# Fitting a minibinder to an NlpC/P60 domain

A tyrosine on a helix of the target is the landmark of this site, with a lysine, arginines and several serines around it. The target is an NlpC/P60 domain-containing protein from Portibacter, possibly just one domain of it, and the binder is a helical minibinder of 91 residues.

Target sequence: MESDTERSDRQKRKRIIKTAQKYIGTKYRTGGKTPRGFDCSGFSSYVFSKNNIKLGANSSSQSLQGHPVKIKDLQPGDLIFFGSKKRINHVGIVTKQSRKELRMIHASSSRGIIEEDITNSSYWQKRIVGGRRVI

Starting binder: GWREMFREFLGVDPTTEEGRELMRLFRQYYYNAWDEAHPELYQEFLEEYGTDDVEMFDEYLEEHMEEELRKVMKELYDEMMEEFERRRRRR

That tyrosine is Tyr123. At the start, the binder surrounds it with Tyr29, Asn32 and Glu36 from helix 2 and Leu76 from helix 3, while binder Asp35 hydrogen bonds to the target's Ser108, Ser109 and Ser110.

All structures and outcomes here come from computing and comparing predicted interfaces, and none is measured. Each mutant is made from the current lead, meaning the best design so far, and compared with it.

## The target helix carrying Tyr123 and Arg127

What does E36K do on the binder's helix 2?

Computed binding goes down sharply. Glu36 lies against target Tyr123, hydrogen bonds to it and forms a salt bridge with target Arg127. With lysine, the binder cannot be placed reliably, so there are no new contacts to read. A likely cause is repulsion between the new positive charge and the arginine.

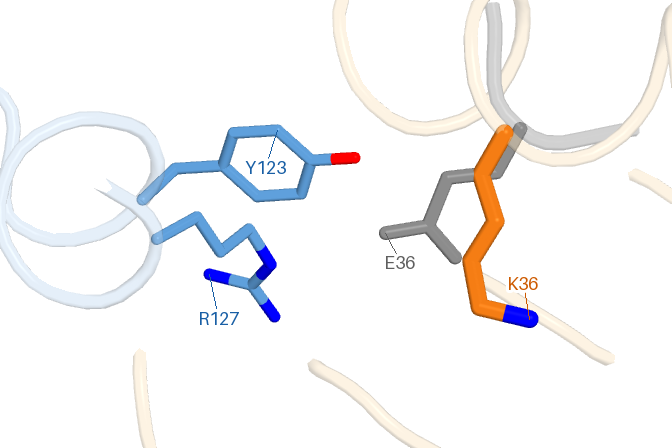
E36K beside Tyr123 and Arg127, with the old side chain in gray, the new one in orange and target residues in blue. Throughout, dashed lines are the polar contacts of just the one model drawn; only those that persist from model to model count as bonds in the text.

How does E79V, on helix 3, fare?

It brings a large drop in computed binding. Binder Glu79 rests against target Lys126 and pairs with the charge of target Arg127. Valine is short, branched and uncharged, so it probably cannot serve this basic patch, though the mutant's predicted complex is too uncertain to confirm that.

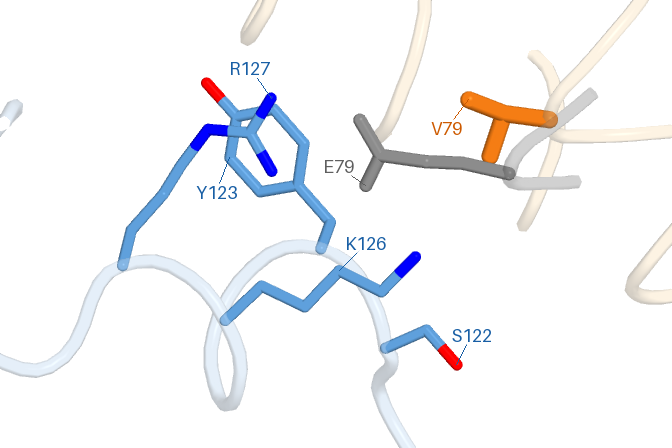
E79V laid onto the earlier design's pose, with target Ser122, Tyr123, Lys126 and Arg127.

What happens with N32H, a turn before Glu36 on the binder?

Computed binding goes up, and this mutant becomes the current lead. Asn32 touches only target Tyr123, whereas histidine also reaches target Trp124. Its flat ring plausibly fits these aromatic neighbours better than a small amide does. The gain comes even though binder Tyr29 loses its hydrogen bond to the Tyr123 backbone.

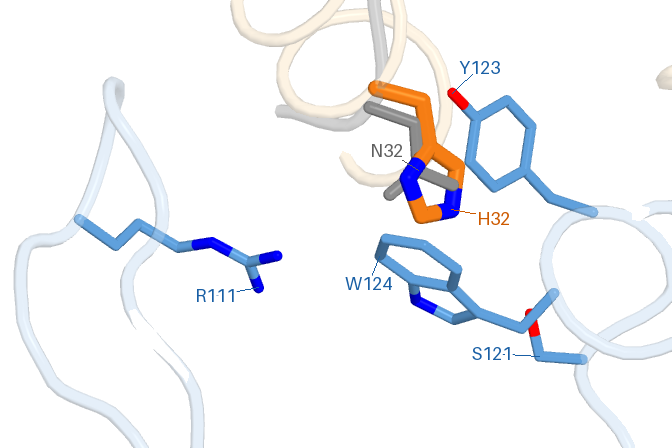
N32H among target Arg111, Ser121, Tyr123 and Trp124.

## The contact face of binder helix 2

What is the effect of Y42W, farther along the helix?

Computed binding falls steeply. Tryptophan meets target Thr30 just as tyrosine does, but binder Asp35 loses its packing against target Ser108 and its hydrogen bonds to the side chain and backbone of target Ser110. The bulkier ring may shift the helix enough to loosen that polar network.

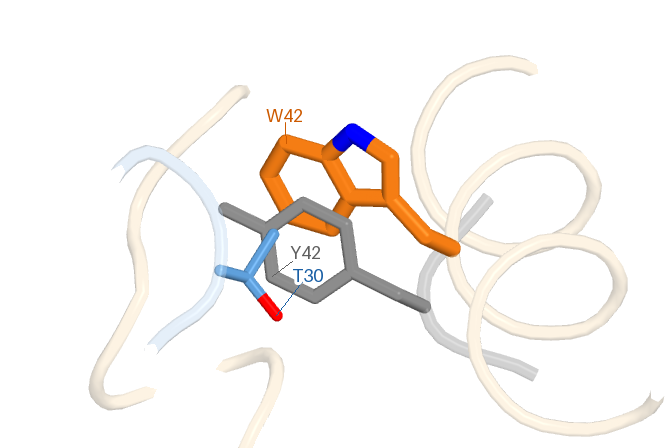
Y42W next to target Thr30.

How does H32Q compare with the current lead?

Its computed binding is far lower, so His32 stays. Glutamine keeps the contact with target Tyr123 but not the one with Trp124, much like the original asparagine. An amide here seems to take up room without giving the fit of the histidine ring.

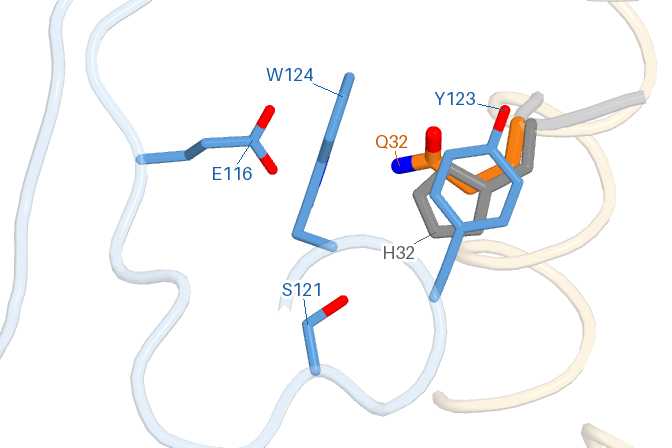
H32Q with target Glu116, Ser121, Tyr123 and Trp124.

What follows from Y29D?

Computed binding goes down a long way. In the current lead, binder Tyr29 leans on target Tyr123, while the mutant has no dependable predicted arrangement. Aspartate removes a broad ring and puts a charge in its place, which is probably costly where the neighbouring aromatic side chain limits access to water.

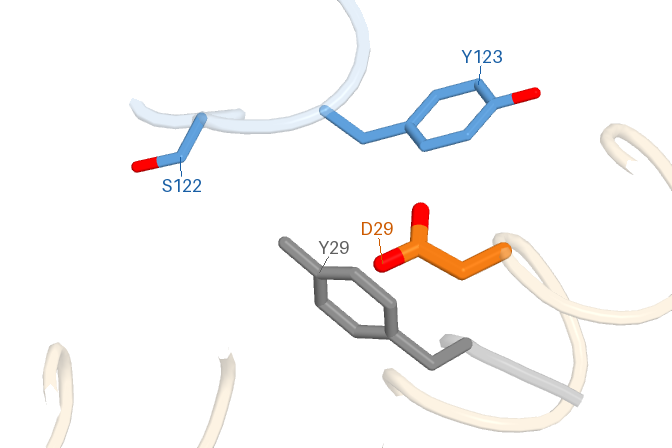
Y29D overlaid on the earlier design's pose, near target Ser122 and Tyr123.

And what about Y31K?

Here too, computed binding drops heavily. Binder Tyr31 lies along target Arg111, and an aromatic ring is a good partner for arginine's flat, positive end. Lysine would replace that pairing with like charges side by side. This is an inference from chemistry, since the mutant's position on the target is uncertain.

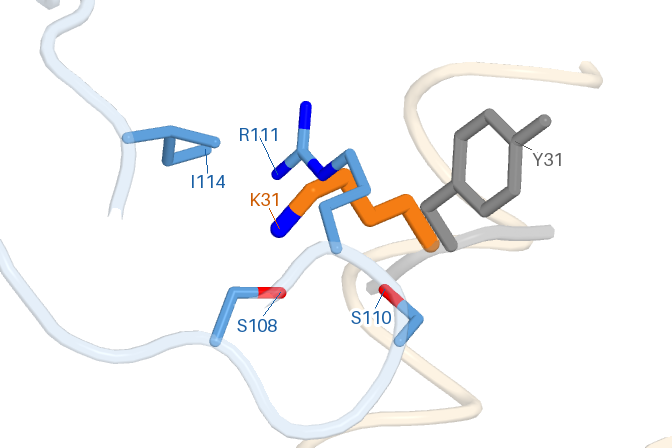
Y31K placed on the earlier design's pose, with target Ser108, Ser110, Arg111 and Ile114.

What does P39Q change?

It raises computed binding, and the current lead now carries N32H/P39Q. Binder Pro39 has no consistent contact with the target, while glutamine reaches out to hydrogen bond with the backbone of target Asn89. Proline also constrains a helix and lacks a backbone NH, so the benefit could come from removing it, from the longer reach, or from both.

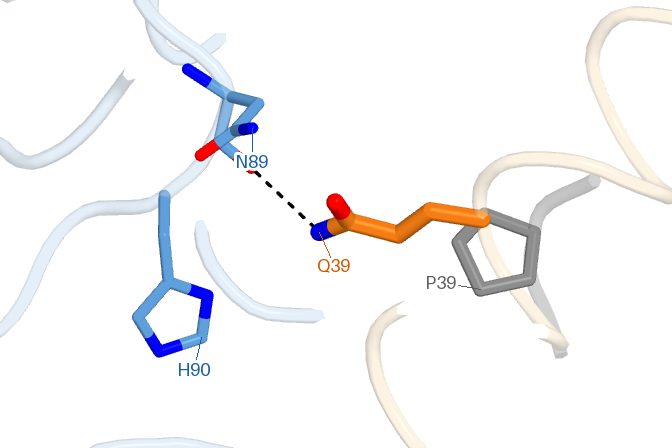
P39Q beside target Asn89 and His90.

How does the binder respond to W34Y?

Computed binding stays about level, and Trp34 is kept. Either ring covers target Ser109 and Ser110, which suggests that the smaller aromatic is enough for this loop. Binder Tyr31 loses a contact with Ser110 that it makes in the current lead, at no evident cost.

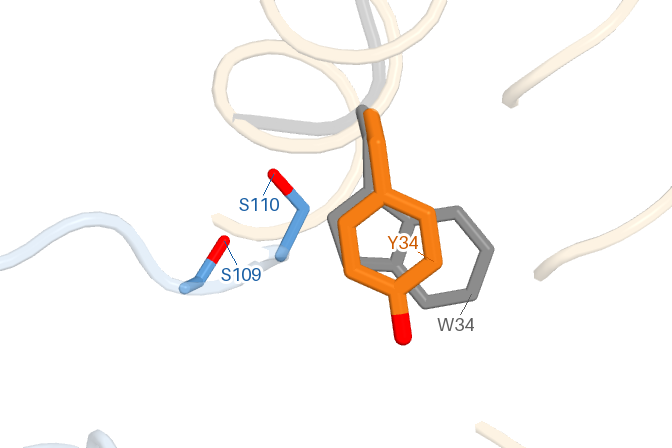
W34Y against target Ser109 and Ser110.

## Around the target's Asn120 and Tyr123

What comes of R87K, near the end of binder helix 3?

There is no real change in computed binding, and the replacement is not carried forward. Arginine only grazes target Asn120, and so does lysine. Exchanging one long, positive side chain for another at the rim apparently leaves the interface much as it is.

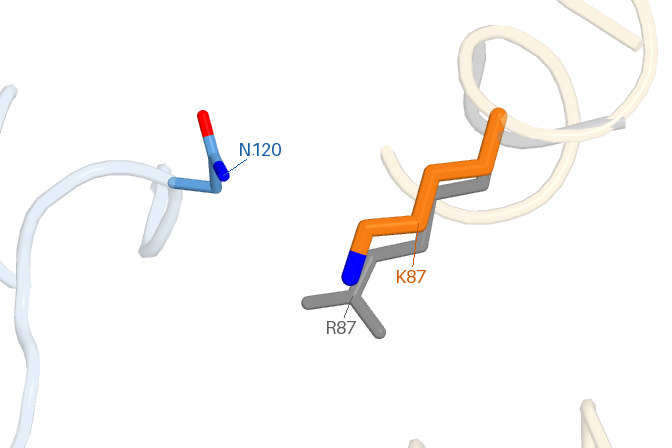
R87K near target Asn120.

Where does E36Q leave the design?

Computed binding holds steady, and the current lead keeps Glu36. Glutamine preserves the hydrogen bond to target Tyr123 but gives up the packing against it and the salt bridge with target Arg127. The negative charge therefore looks dispensable, and the drop with E36K more likely reflects the arrival of a positive one.

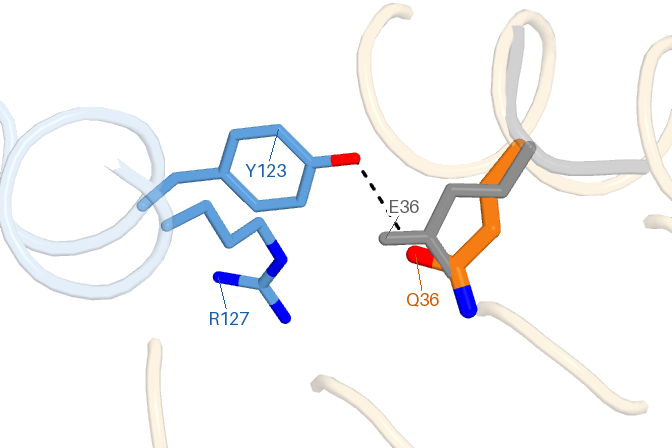
E36Q with target Tyr123 and Arg127.

What does L76F do on helix 3?

It sends computed binding down. Both side chains touch target Tyr123, but with phenylalanine, binder Glu79 loses the salt bridge it now makes with target Lys126, and binder Tyr31 leaves target Ser110. Binder Gln39 gains packing and a hydrogen bond with target Asn89, without making up the difference. The larger ring may change how both helices sit.

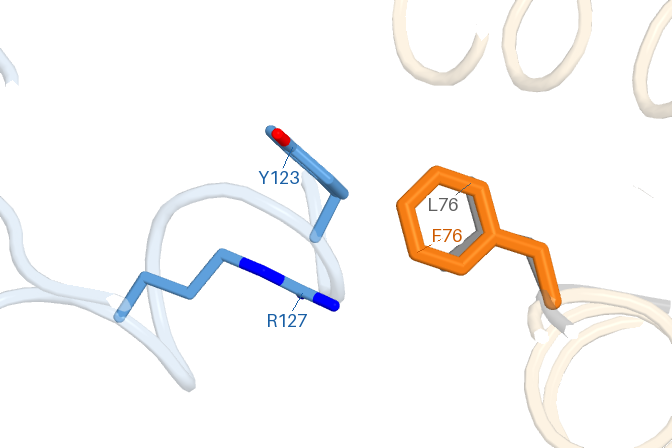
L76F beside target Tyr123 and Arg127.

What is the result of H32G?

Computed binding is about the same, and His32 remains in the current lead. The ring's contacts with target Tyr123 and Trp124 go, but the glycine backbone hydrogen bonds to Tyr123. Binder Gln28 now bonds to the backbone of target Asn120 and touches Ser121, and binder Tyr29 bonds to target Ser122. In exchange, binder Tyr31 loses target Ser110, and binder Asp35 loses target Ser108. Removing the side chain seems to let the helix settle differently, an option the amides may not allow.

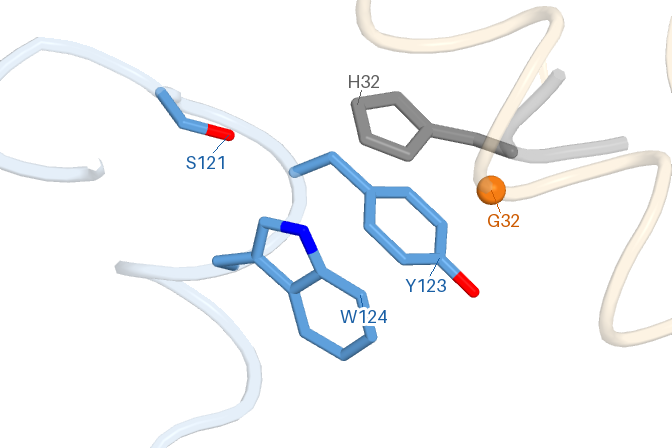
H32G with target Ser121, Tyr123 and Trp124.

How does R90G, at the binder's tail, turn out?

It leaves computed binding essentially where it is, and it is not adopted. Binder Arg90 makes only glancing contact with target Asn120, and glycine makes no lasting contact at all. This side chain appears to add little to the interface.

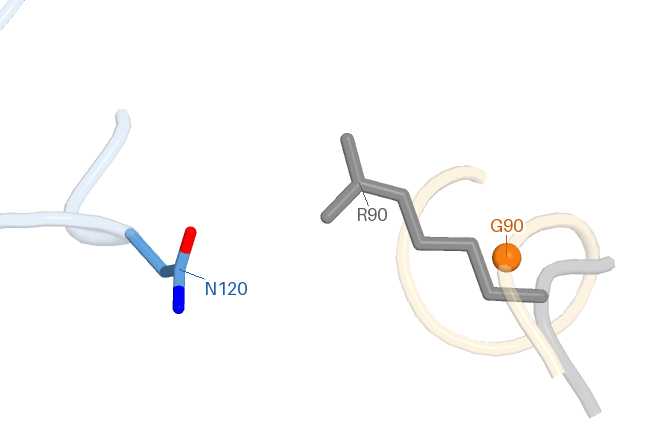
R90G near target Asn120.

What happens with Y29Q?

Computed binding goes down. Glutamine only brushes target Tyr123, where the binder's tyrosine sits against it. Target Ser122 also loses its contact with binder Glu83 and its hydrogen bond with binder Arg86, although binder Gln39 gains packing against target Asn89. Taken with Y29D, this suggests that the ring itself is useful, since even an uncharged polar substitute falls short.

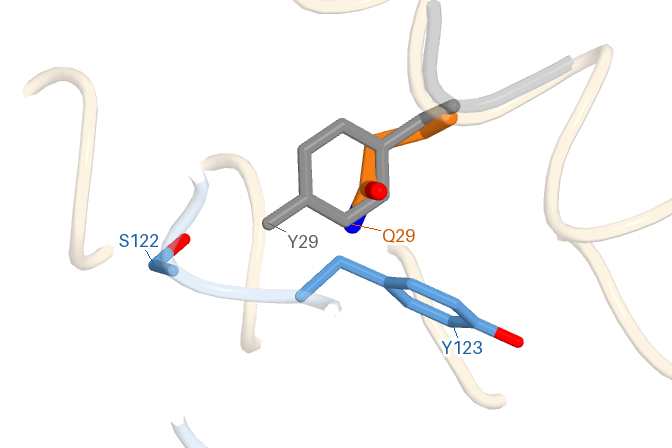
Y29Q beside target Ser122 and Tyr123.

## Binder helix 2, from target Arg111 to Thr30

What does Y31K do in a binder carrying N32H/P39Q?

Computed binding again goes down sharply. Binder Tyr31 now touches target Ser110 as well as Arg111, and the lysine mutant once more yields no trustworthy placement. Seeing this with either proline or glutamine at binder position 39 supports the idea that this spot suits a ring much better than a positive charge.

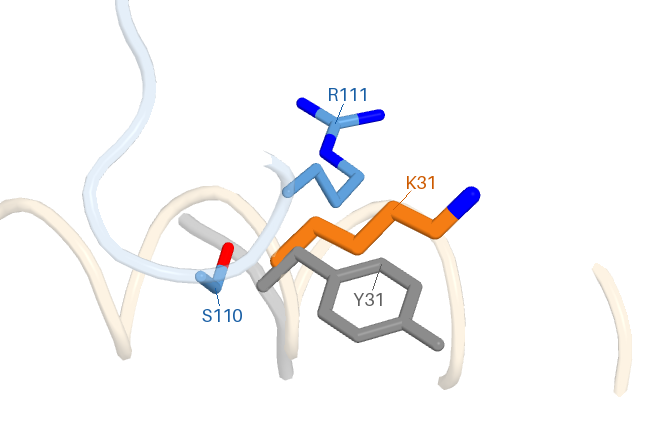
Y31K superimposed on the earlier design's pose, with target Ser110 and Arg111.

How does Q39M compare?

The two designs are about even in computed binding, so Gln39 stays. Methionine rests against target Asn89 instead of hydrogen bonding to its backbone. That bond is thus unlikely to be the whole reason for the gain from P39Q. Both residues replace proline, and both are long enough to reach the target.

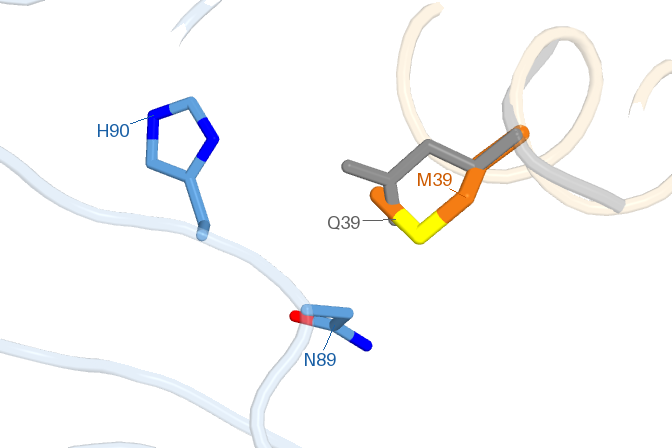
Q39M next to target Asn89 and His90.

What about E36M?

Computed binding hardly moves, and Glu36 is retained. Methionine keeps contact with target Tyr123 but has neither the hydrogen bond to it nor the salt bridge with target Arg127, while binder Gln39 adds packing against target Asn89. The position appears to accept acidic, neutral polar or nonpolar side chains of similar length.

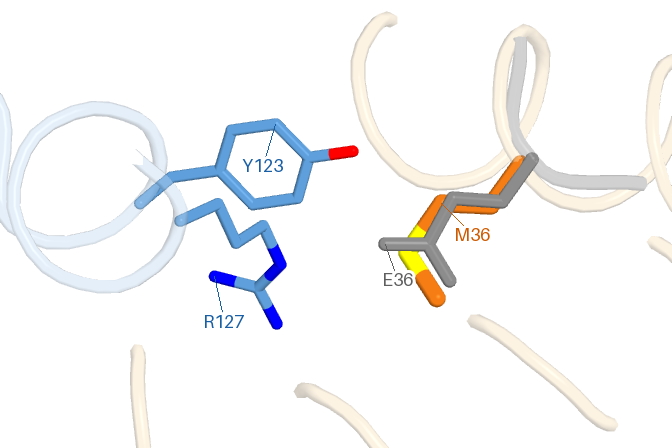
E36M with target Tyr123 and Arg127.

What effect does Y42Q have?

It makes little difference to computed binding, and the current lead keeps Tyr42. Glutamine touches target Thr30 as tyrosine does, so a ring seems unnecessary here. Set beside Y42W, the result suggests that this position tolerates a slimmer side chain more readily than a bulkier one.

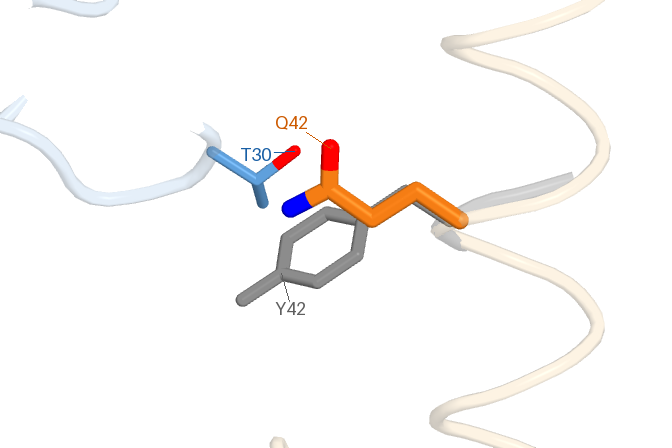
Y42Q beside target Thr30.

## The interface as a whole

The best design overall is N32H/P39Q. Its computed binding is far above that of the starting binder, and its interface is predicted with confidence.

Final binder: GWREMFREFLGVDPTTEEGRELMRLFRQYYYHAWDEAHQELYQEFLEEYGTDDVEMFDEYLEEHMEEELRKVMKELYDEMMEEFERRRRRR

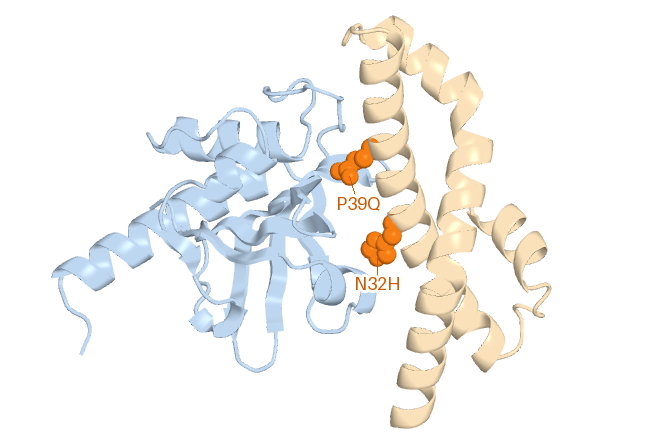
The final complex, with the target in pale blue, the binder in pale orange and the side chains changed by N32H/P39Q as orange spheres.

So what does this target want from a binder?

The predictions favor a close fit around target Tyr123: an aromatic ring at binder position 29, leucine rather than phenylalanine at 76, and histidine at 32, which also reaches target Trp124. Glycine at 32 does about as well through different contacts, while asparagine and glutamine do worse. Facing the target's basic residues, they favor tyrosine at 31 against Arg111 and glutamate at 79 against Lys126 and Arg127. Binder position 36 can be glutamate, glutamine or methionine.

At the target's serines 108 to 110, the modelled interface uses hydrogen bonds from binder Asp35, with tryptophan or tyrosine at 34 alongside. Binder His38 and Phe57 meet target Thr30, and binder Glu83 and Arg86 meet target Ser122. These residues and Asp35 are never replaced, so their importance is inferred from contacts. At binder position 39, glutamine or methionine reaching target Asn89 is preferred to proline, while positions 87 and 90 seem to matter little.

The predictions argue against lysine at binder positions 31 and 36, aspartate or glutamine at 29, valine at 79, and extra bulk at 42 or 76, where a larger ring keeps its own contact while others are lost farther away.